# Editing a minibinder against Type VI secretion system tube protein Hcp

Target, Hcp: MANDMFLKIDGIEGESLDSTHTNEIELLTLDWGMSQGASMHAGTGGGAGKVSVDDLVFTHSVDKASPILMQVCMSGKHIPKAVLTVRKAGEKPLEFYKVTMTDVMVTNVQPSGSNSGGGLIETVGLAFSKVKIEYQPQGADGSAKGGAIVTEYDIKANKKV

Starting binder: DDSFEVQLAEQAAFFALLEMMQKGKFTDAKDFKKAYKKQMKKIEKALKESFSKKELKQIKKRFKWWYKQMLQIVKAEEKKKKQ

All structures and outcomes here were computed, so any claim about binding is a prediction that no experiment has tested.

## Design 1: E5V/Q22D/S50M

E5V/Q22D/S50M left the binder far weaker in the prediction. In the parent sequence, helix 1's Glu5 formed a salt bridge with target Lys88 and lay against Phe96. Binder Gln22 and Ser50 hydrogen-bonded to the target backbone at Asp154 and Gln138, respectively. The variant could not be placed reliably. Valine cannot form that salt bridge, a plausible cost, but the damage could not be assigned to one edit.

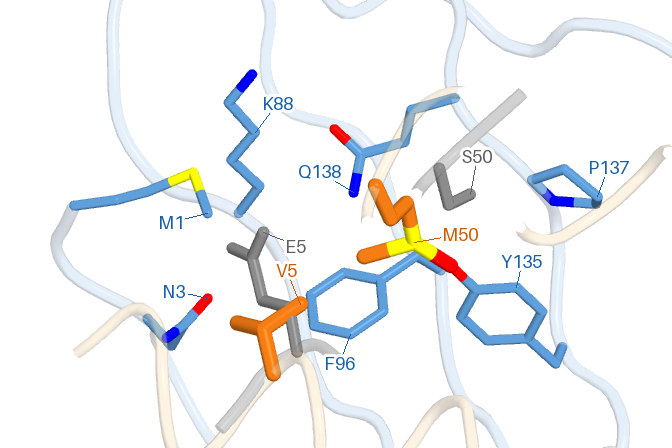
E5V and S50M near target Lys88, Phe96 and Gln138, with old side chains gray, new ones orange and target residues blue. In every panel, a dashed line is a polar contact in that particular model; the text follows the consensus of the predictions, so the two can differ.

## Design 2: Q22H/W66Y/M70V

Judged against the parent sequence, the Q22H/W66Y/M70V variant's predicted hold was much looser. The binder shifted, and His22 gave up glutamine's bond to the target's Asp154 backbone for bonds to Gly49, Tyr153 and Asn158. On helix 3, Tyr66 met target Gln36 where tryptophan had met Ala42, and Val70 gained a contact with target Ala48. New hydrogen bonds evidently did not guarantee a better fit.

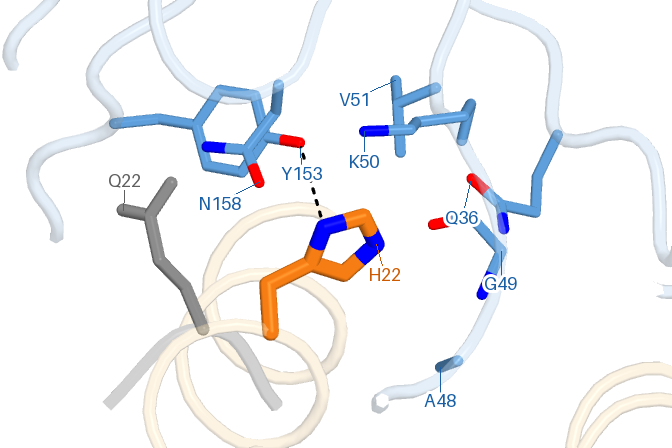
Q22H with target Gly49, Tyr153 and Asn158.

## Design 3: G24Y/A46Q/W65K

With G24Y/A46Q/W65K, modelled engagement with the target likely remained steady. Binder position 24 made no lasting contact as either residue, and position 65 only grazed the target. On helix 2, Gln46 kept alanine's contact with target Ile149 and reached Gly147 and the Ala148 backbone. The pose moved, however, and binder Glu19 lost its bond to target Glu152, so gains and losses may have cancelled.

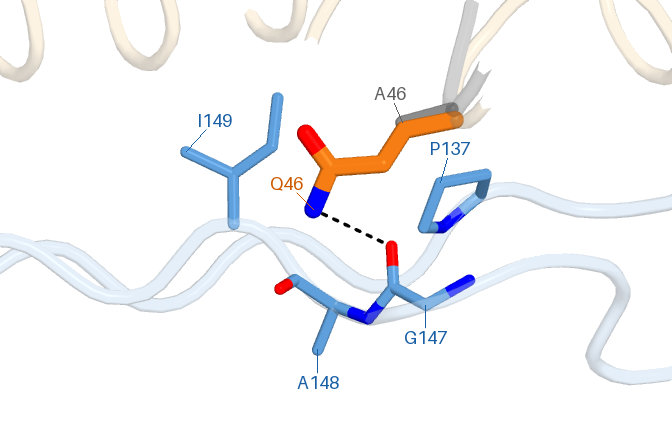
A46Q beside target Gly147, Ala148 and Ile149.

## Design 4: A46Q

A46Q alone left an equally good predicted binder. Glutamine again rested on target Ile149 and hydrogen-bonded to the Ala148 backbone. A flexible polar side chain must shed water and lose freedom to make such a bond, which may explain why it bought nothing. The starting binder remained the parent sequence.

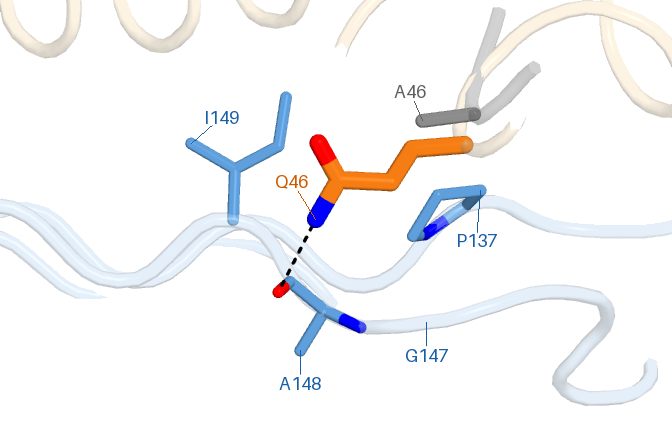
A46Q on its own, with target Ala148 and Ile149.

## Design 5: A9V

Against the parent sequence, the A9V variant's computed hold was looser. Valine sat on target Tyr135 as alanine had, but binder Ala12, a turn further along helix 1, lost its contact with that ring. In this setting, the branched side chain may have propped the helix away from the tyrosine.

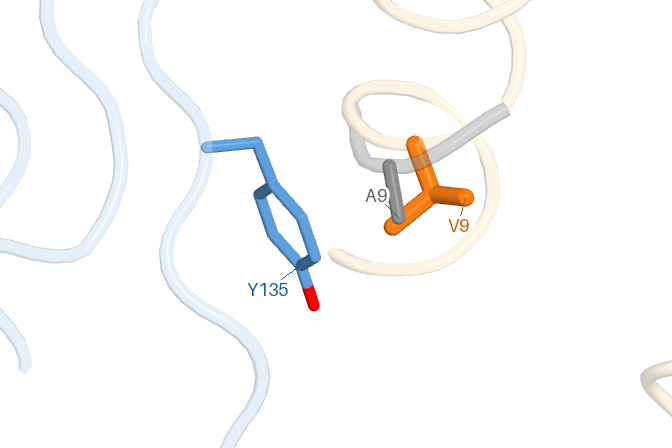
A9V next to target Tyr135.

## Design 6: A9V/W66D/Q69G

The A9V/W66D/Q69G variant's predicted engagement likely intensified, and it became the parent sequence. Val9 still lay on target Tyr135. On helix 3, Trp66 had rested on target Ala42 and Gln69 had made no steady contact; their smaller replacements only brushed the target around Met40 and His41.

The binder settled into a new pose. Its Leu8 backbone gained a hydrogen bond to target Tyr97, and its Gln11 traded a bond to the target's Trp32 backbone for one to Gln36. Binder Ala12 and Gln22 lost their packing on target Tyr135 and Asp154, respectively. Since A9V alone had fared worse, the gain needed one or both helix 3 edits, perhaps because removing bulk let the binder reseat.

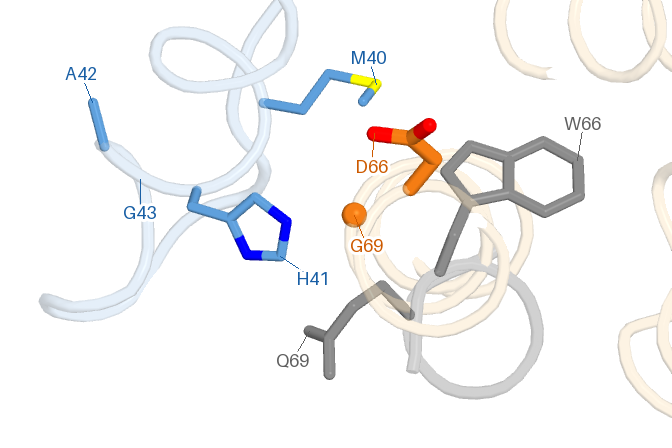
W66D and Q69G near target Met40, His41 and Ala42.

## Design 7: A46S

A46S left the binder weaker by prediction. Alanine had only skimmed target Pro137 and Ile149, whereas serine hydrogen-bonded to the Gly147 backbone. Some packing appeared elsewhere, but the newly acquired links from binder Leu8 to target Tyr97 and binder Gln11 to target Gln36 disappeared. Glutamine had been tolerated here earlier, so those distant losses seemed a likelier cause than polarity itself.

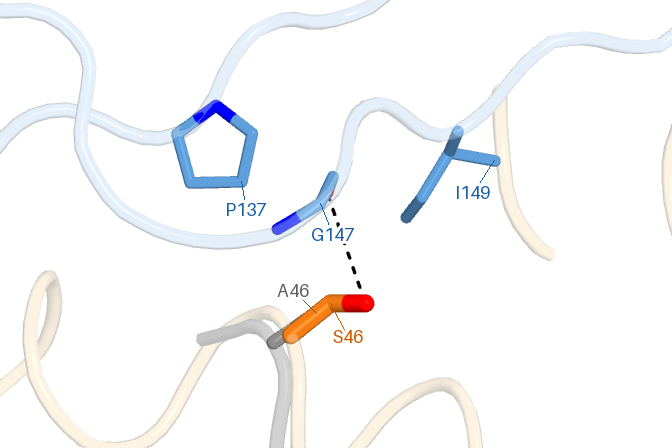
A46S with target Pro137, Gly147 and Ile149.

## Design 8: F4E/F15L/A16P

Compared with the parent sequence, F4E/F15L/A16P had a far looser predicted hold, and no reliable pose emerged. Binder Phe4 had covered target Met5 and Leu30, while Phe15 had nestled among target Trp32, Val53, Val131, Ile133 and Tyr153. Binder Ala16 had only grazed target Thr151. Each edit carried a plausible penalty: a charge on a greasy patch, less bulk in a pocket, and a proline interrupting helix 1. Their shares could not be separated.

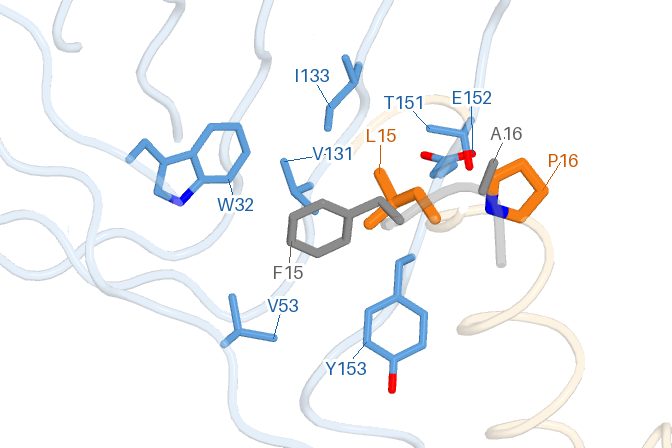
F15L and A16P laid onto the earlier design's pose, near target Trp32, Val53, Ile133, Thr151 and Tyr153.

## Design 9: F15Y/E49Q/R62H

For F15Y/E49Q/R62H, computed engagement likely faded. Tyr15 kept phenylalanine's pocket neighbors but brought a hydroxyl into largely nonpolar surroundings, and its backbone no longer bonded to target Thr151. Neutral Gln49 still touched target Lys145 without glutamate's salt bridge. His62 lost arginine's hydrogen bond to the target's Gln36 backbone. Any of these could have contributed.

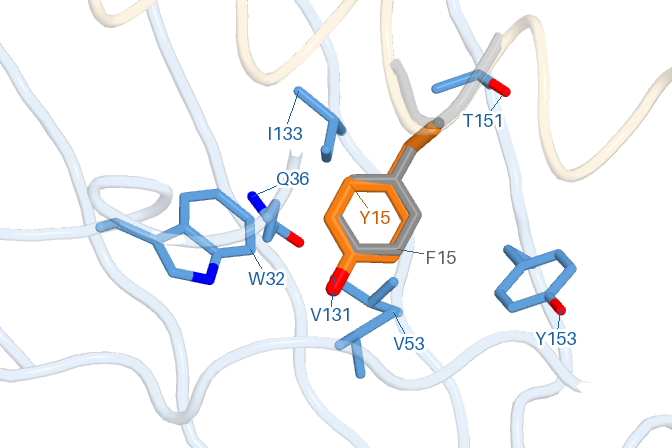
F15Y among target Trp32, Val53, Val131, Ile133 and Tyr153.

## Design 10: E5M

E5M left a much weaker binder in the model. Methionine preserved the packing on target Phe96 but lost glutamate's salt bridge to Lys88 and its hydrogen bonds to Tyr135 and Gln138. Further along helix 1, Leu8 came off target Val86 and Gln11 came off target Gln36. This single edit suggested that the carboxylate anchored this end of the helix, consistent with the poor showing of the design containing Val5.

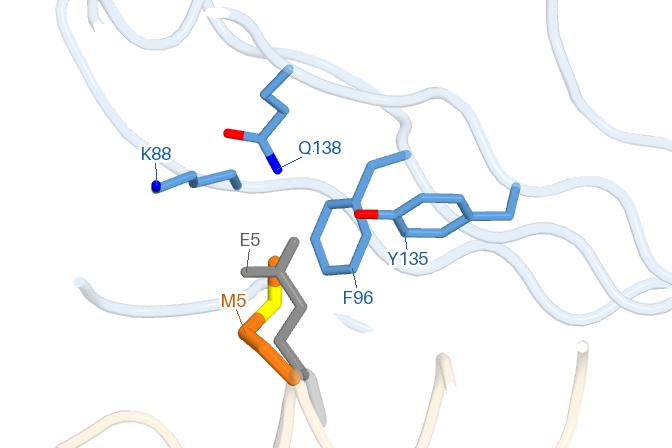
E5M with target Lys88, Phe96, Tyr135 and Gln138.

## Design 11: L8F/F14H/I73V

Set beside the parent sequence, L8F/F14H/I73V was predicted to hold far more loosely. Phe8 kept leucine's target neighbors Val86, Phe96 and Tyr97 and reached Leu30, but the backbone bond to Tyr97 vanished. Binder Phe4 lost target Leu30, hinting at crowding, and Gln11 lost target Gln36. Meanwhile His14 no longer touched target Met40 and Val73 scarcely did, so thinner hydrophobic cover there was another possible cause.

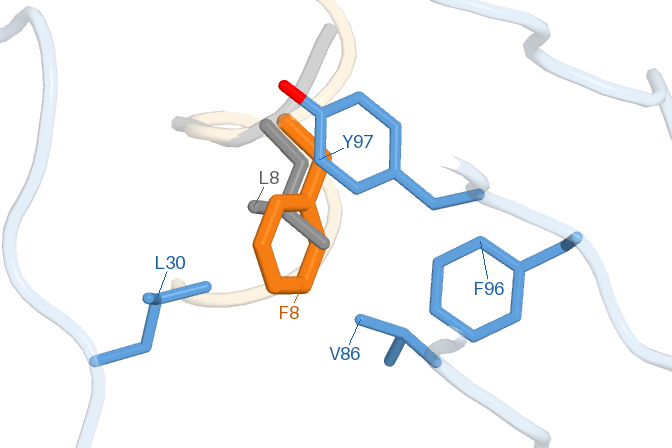
L8F among target Leu30, Val86, Phe96 and Tyr97.

## Design 12: K33R

The K33R variant's predicted engagement likely held steady. Neither lysine nor arginine at this helix 2 position made lasting contact with the target, and the charge was conserved. Binder Ile73 picked up target Gly49 without evident benefit, and the edit was not kept.

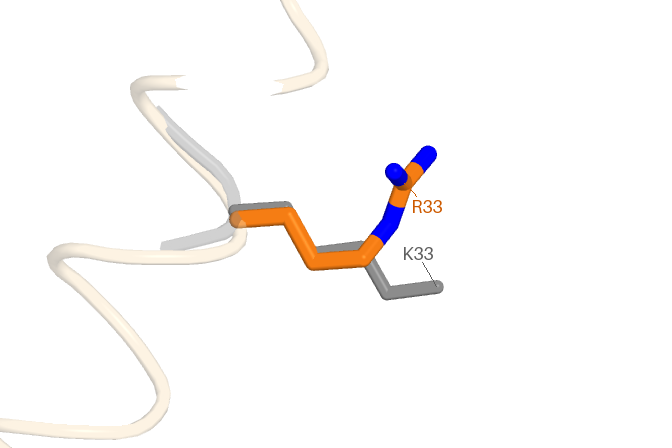
K33R, with no target residue close enough to be drawn.

## Design 13: A16I

A16I left the binder stronger in the prediction and was carried into the parent sequence. Alanine had hardly reached target Thr151, but isoleucine packed against it, with no other contact changes noted. Threonine offers a methyl group as well as a hydroxyl, so the larger nonpolar side chain probably filled spare room beside the binder's Phe15 anchor.

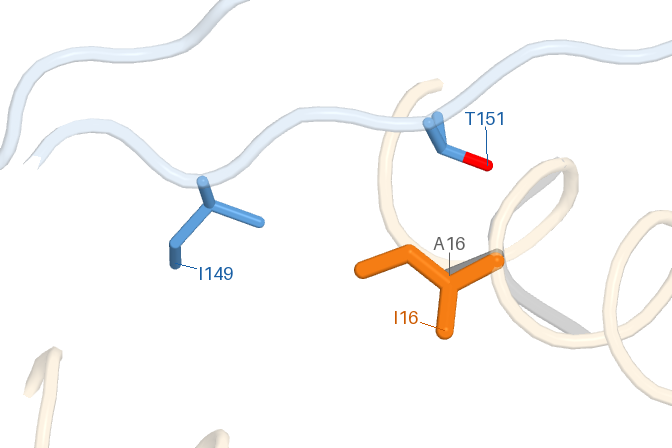
A16I beside target Ile149 and Thr151.

## Design 14: R62Q

Judged against the new parent sequence, the R62Q variant's modelled hold was looser. Arginine had reached from helix 3 to hydrogen-bond with the target's Gln36 backbone; glutamine made no steady contact. Binder Gln22 regained packing on target Asp154, which did not compensate. Like histidine earlier, glutamine probably lacked the reach for that bond.

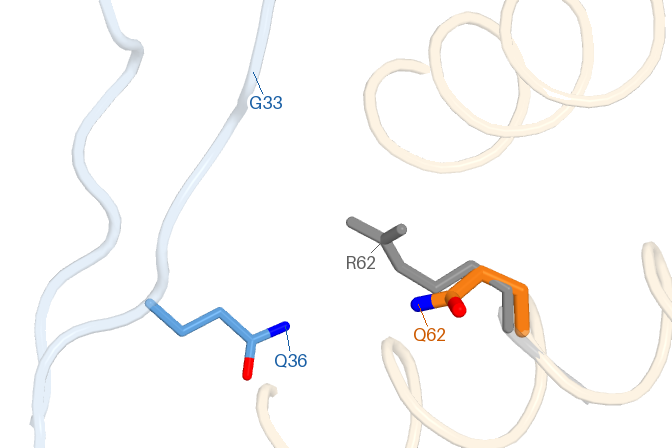
R62Q near target Gly33 and Gln36.

## Design 15: I73M

With I73M, computed engagement likely stayed level. Methionine kept isoleucine's contact with target Met40 and extended to Val51. This helix 3 site seemed to accept either sizeable hydrophobic residue without rewarding the extra reach, so Ile73 stayed.

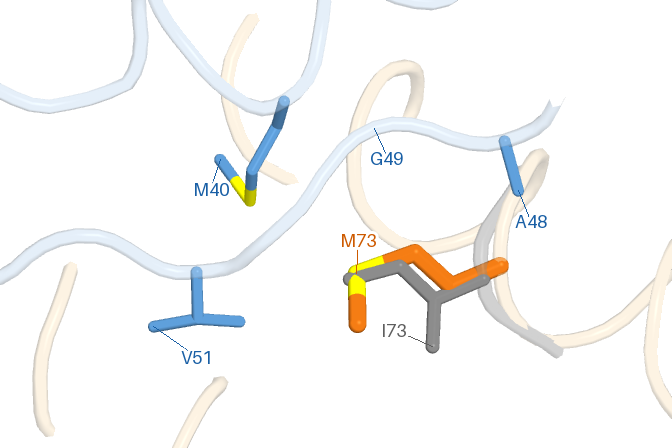
I73M with target Met40 and Val51.

## Design 16: Q11N

Q11N left a weaker predicted binder. Glutamine had packed against target Trp32 and Gln36 and hydrogen-bonded to the latter. Asparagine, one methylene shorter, bonded to the Trp32 backbone and touched Met34 instead. Binder Phe14 and Phe15 gained packing, but on helix 3, Arg62 lost target Gln36 and Met70 lost target Met40. The longer amide apparently helped keep both helices seated around Gln36.

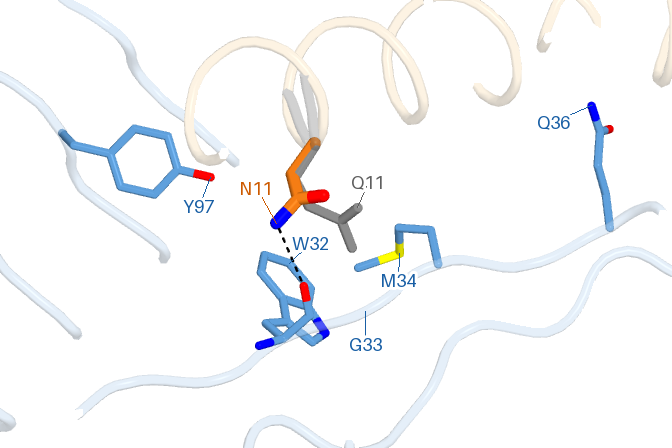
Q11N with target Trp32, Met34 and Gln36.

## Design 17: W65K

Relative to the parent sequence, the W65K variant's predicted hold was neither firmer nor looser, and the edit was dropped. Trp65 had packed on target His41 and bonded to it through the backbone; lysine made no steady contact. Binder Arg62 and Met70 also lost their partners, while Phe14 gained target Val51 and Ile73 gained target Lys50. That new packing may have compensated, though the contacts did not fully explain why losing the Arg62 bond was tolerated here.

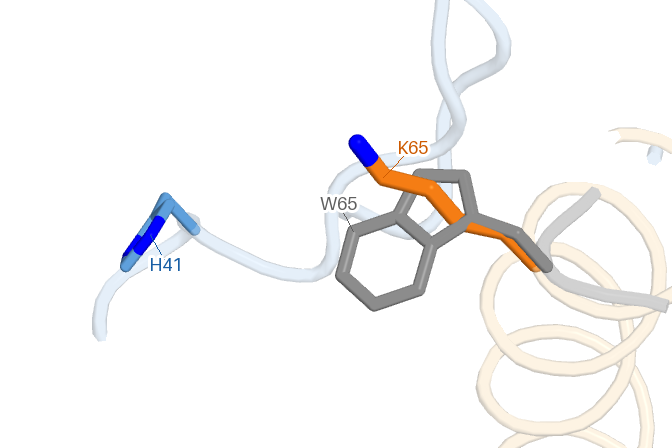
W65K next to target His41.

## Design 18: Q7K/F14Y/L18K

The Q7K/F14Y/L18K variant's modelled engagement likely faded sharply. Lys7 lost glutamine's faint touch on target Met34. Tyr14 left phenylalanine's target partners, Gln36 and Met40, for Met34 and Val51, bonding to the Val51 backbone. Lys18 kept target Tyr153 but lost leucine's packing on Val51. Hydrogen bonds from binder Gln11, Arg62 and Trp65 also went. A charge on the hydrophobic face of helix 1 was a plausible culprit, but no design isolated it.

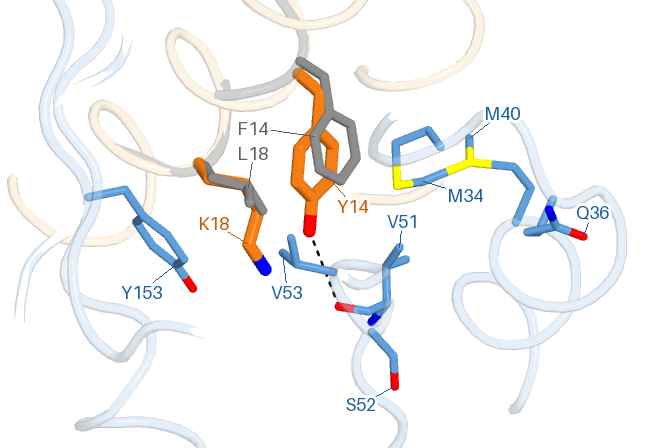
F14Y and L18K near target Met34, Gln36, Met40, Val51 and Tyr153.

## What the predictions favor against Hcp

The best design was design 13, which carried A9V/A16I/W66D/Q69G. Its modelled interface was confident, and it was predicted to bind far better than the starting binder.

Final binder: DDSFEVQLVEQAAFFILLEMMQKGKFTDAKDFKKAYKKQMKKIEKALKESFSKKELKQIKKRFKWDYKGMLQIVKAEEKKKKQ

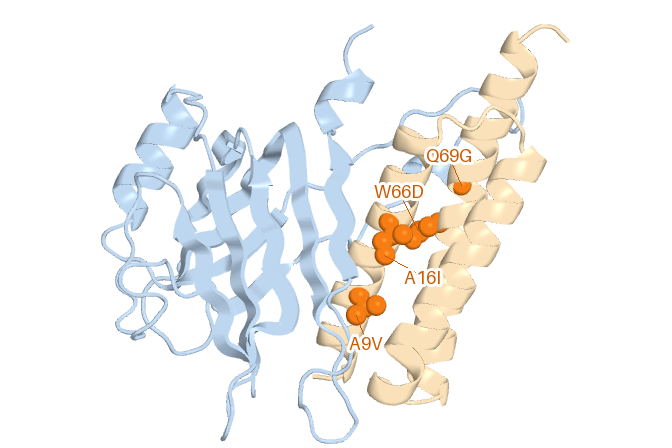
The whole final complex, with the target pale blue, the binder pale orange and side chains that differ from the start as orange spheres.

Helix 1 carried most of the interface, and single edits gave the clearest guidance there. The predictions favored glutamate at binder position 5, facing target Lys88, Tyr135 and Gln138; glutamine at 11, reaching target Gln36; and a larger nonpolar residue, isoleucine, at 16 against target Thr151.

Around these ran a hydrophobic stripe: Phe4 on target Met5 and Leu30, Leu8 on target Val86, Phe96 and Tyr97, Phe14 on target Met40, Phe15 in the pocket by target Trp32, and Leu18 on target Val51 and Tyr153. Designs altering this stripe all fared worse, though each contained several edits. Binder Glu19 and Gln22 added hydrogen bonds along the target's stretch from Thr151 to Asp154.

Helix 2 contributed Glu49's salt bridge to target Lys145 and Ser50's bond to the target's Gln138 backbone, neither tested alone. On helix 3, the predictions favored arginine at 62 and accepted isoleucine or methionine at 73, while Trp65 was replaceable. Smaller residues at 66 and 69 helped as a package with Val9, which was unfavorable by itself.

The predictions argued against removing the position 5 carboxylate or shortening positions 11 and 62 and, less directly, against charges or proline along the hydrophobic stretch of helix 1. They also gave no reason to chase extra hydrogen bonds at position 46, where glutamine added nothing and serine came at the expense of established contacts.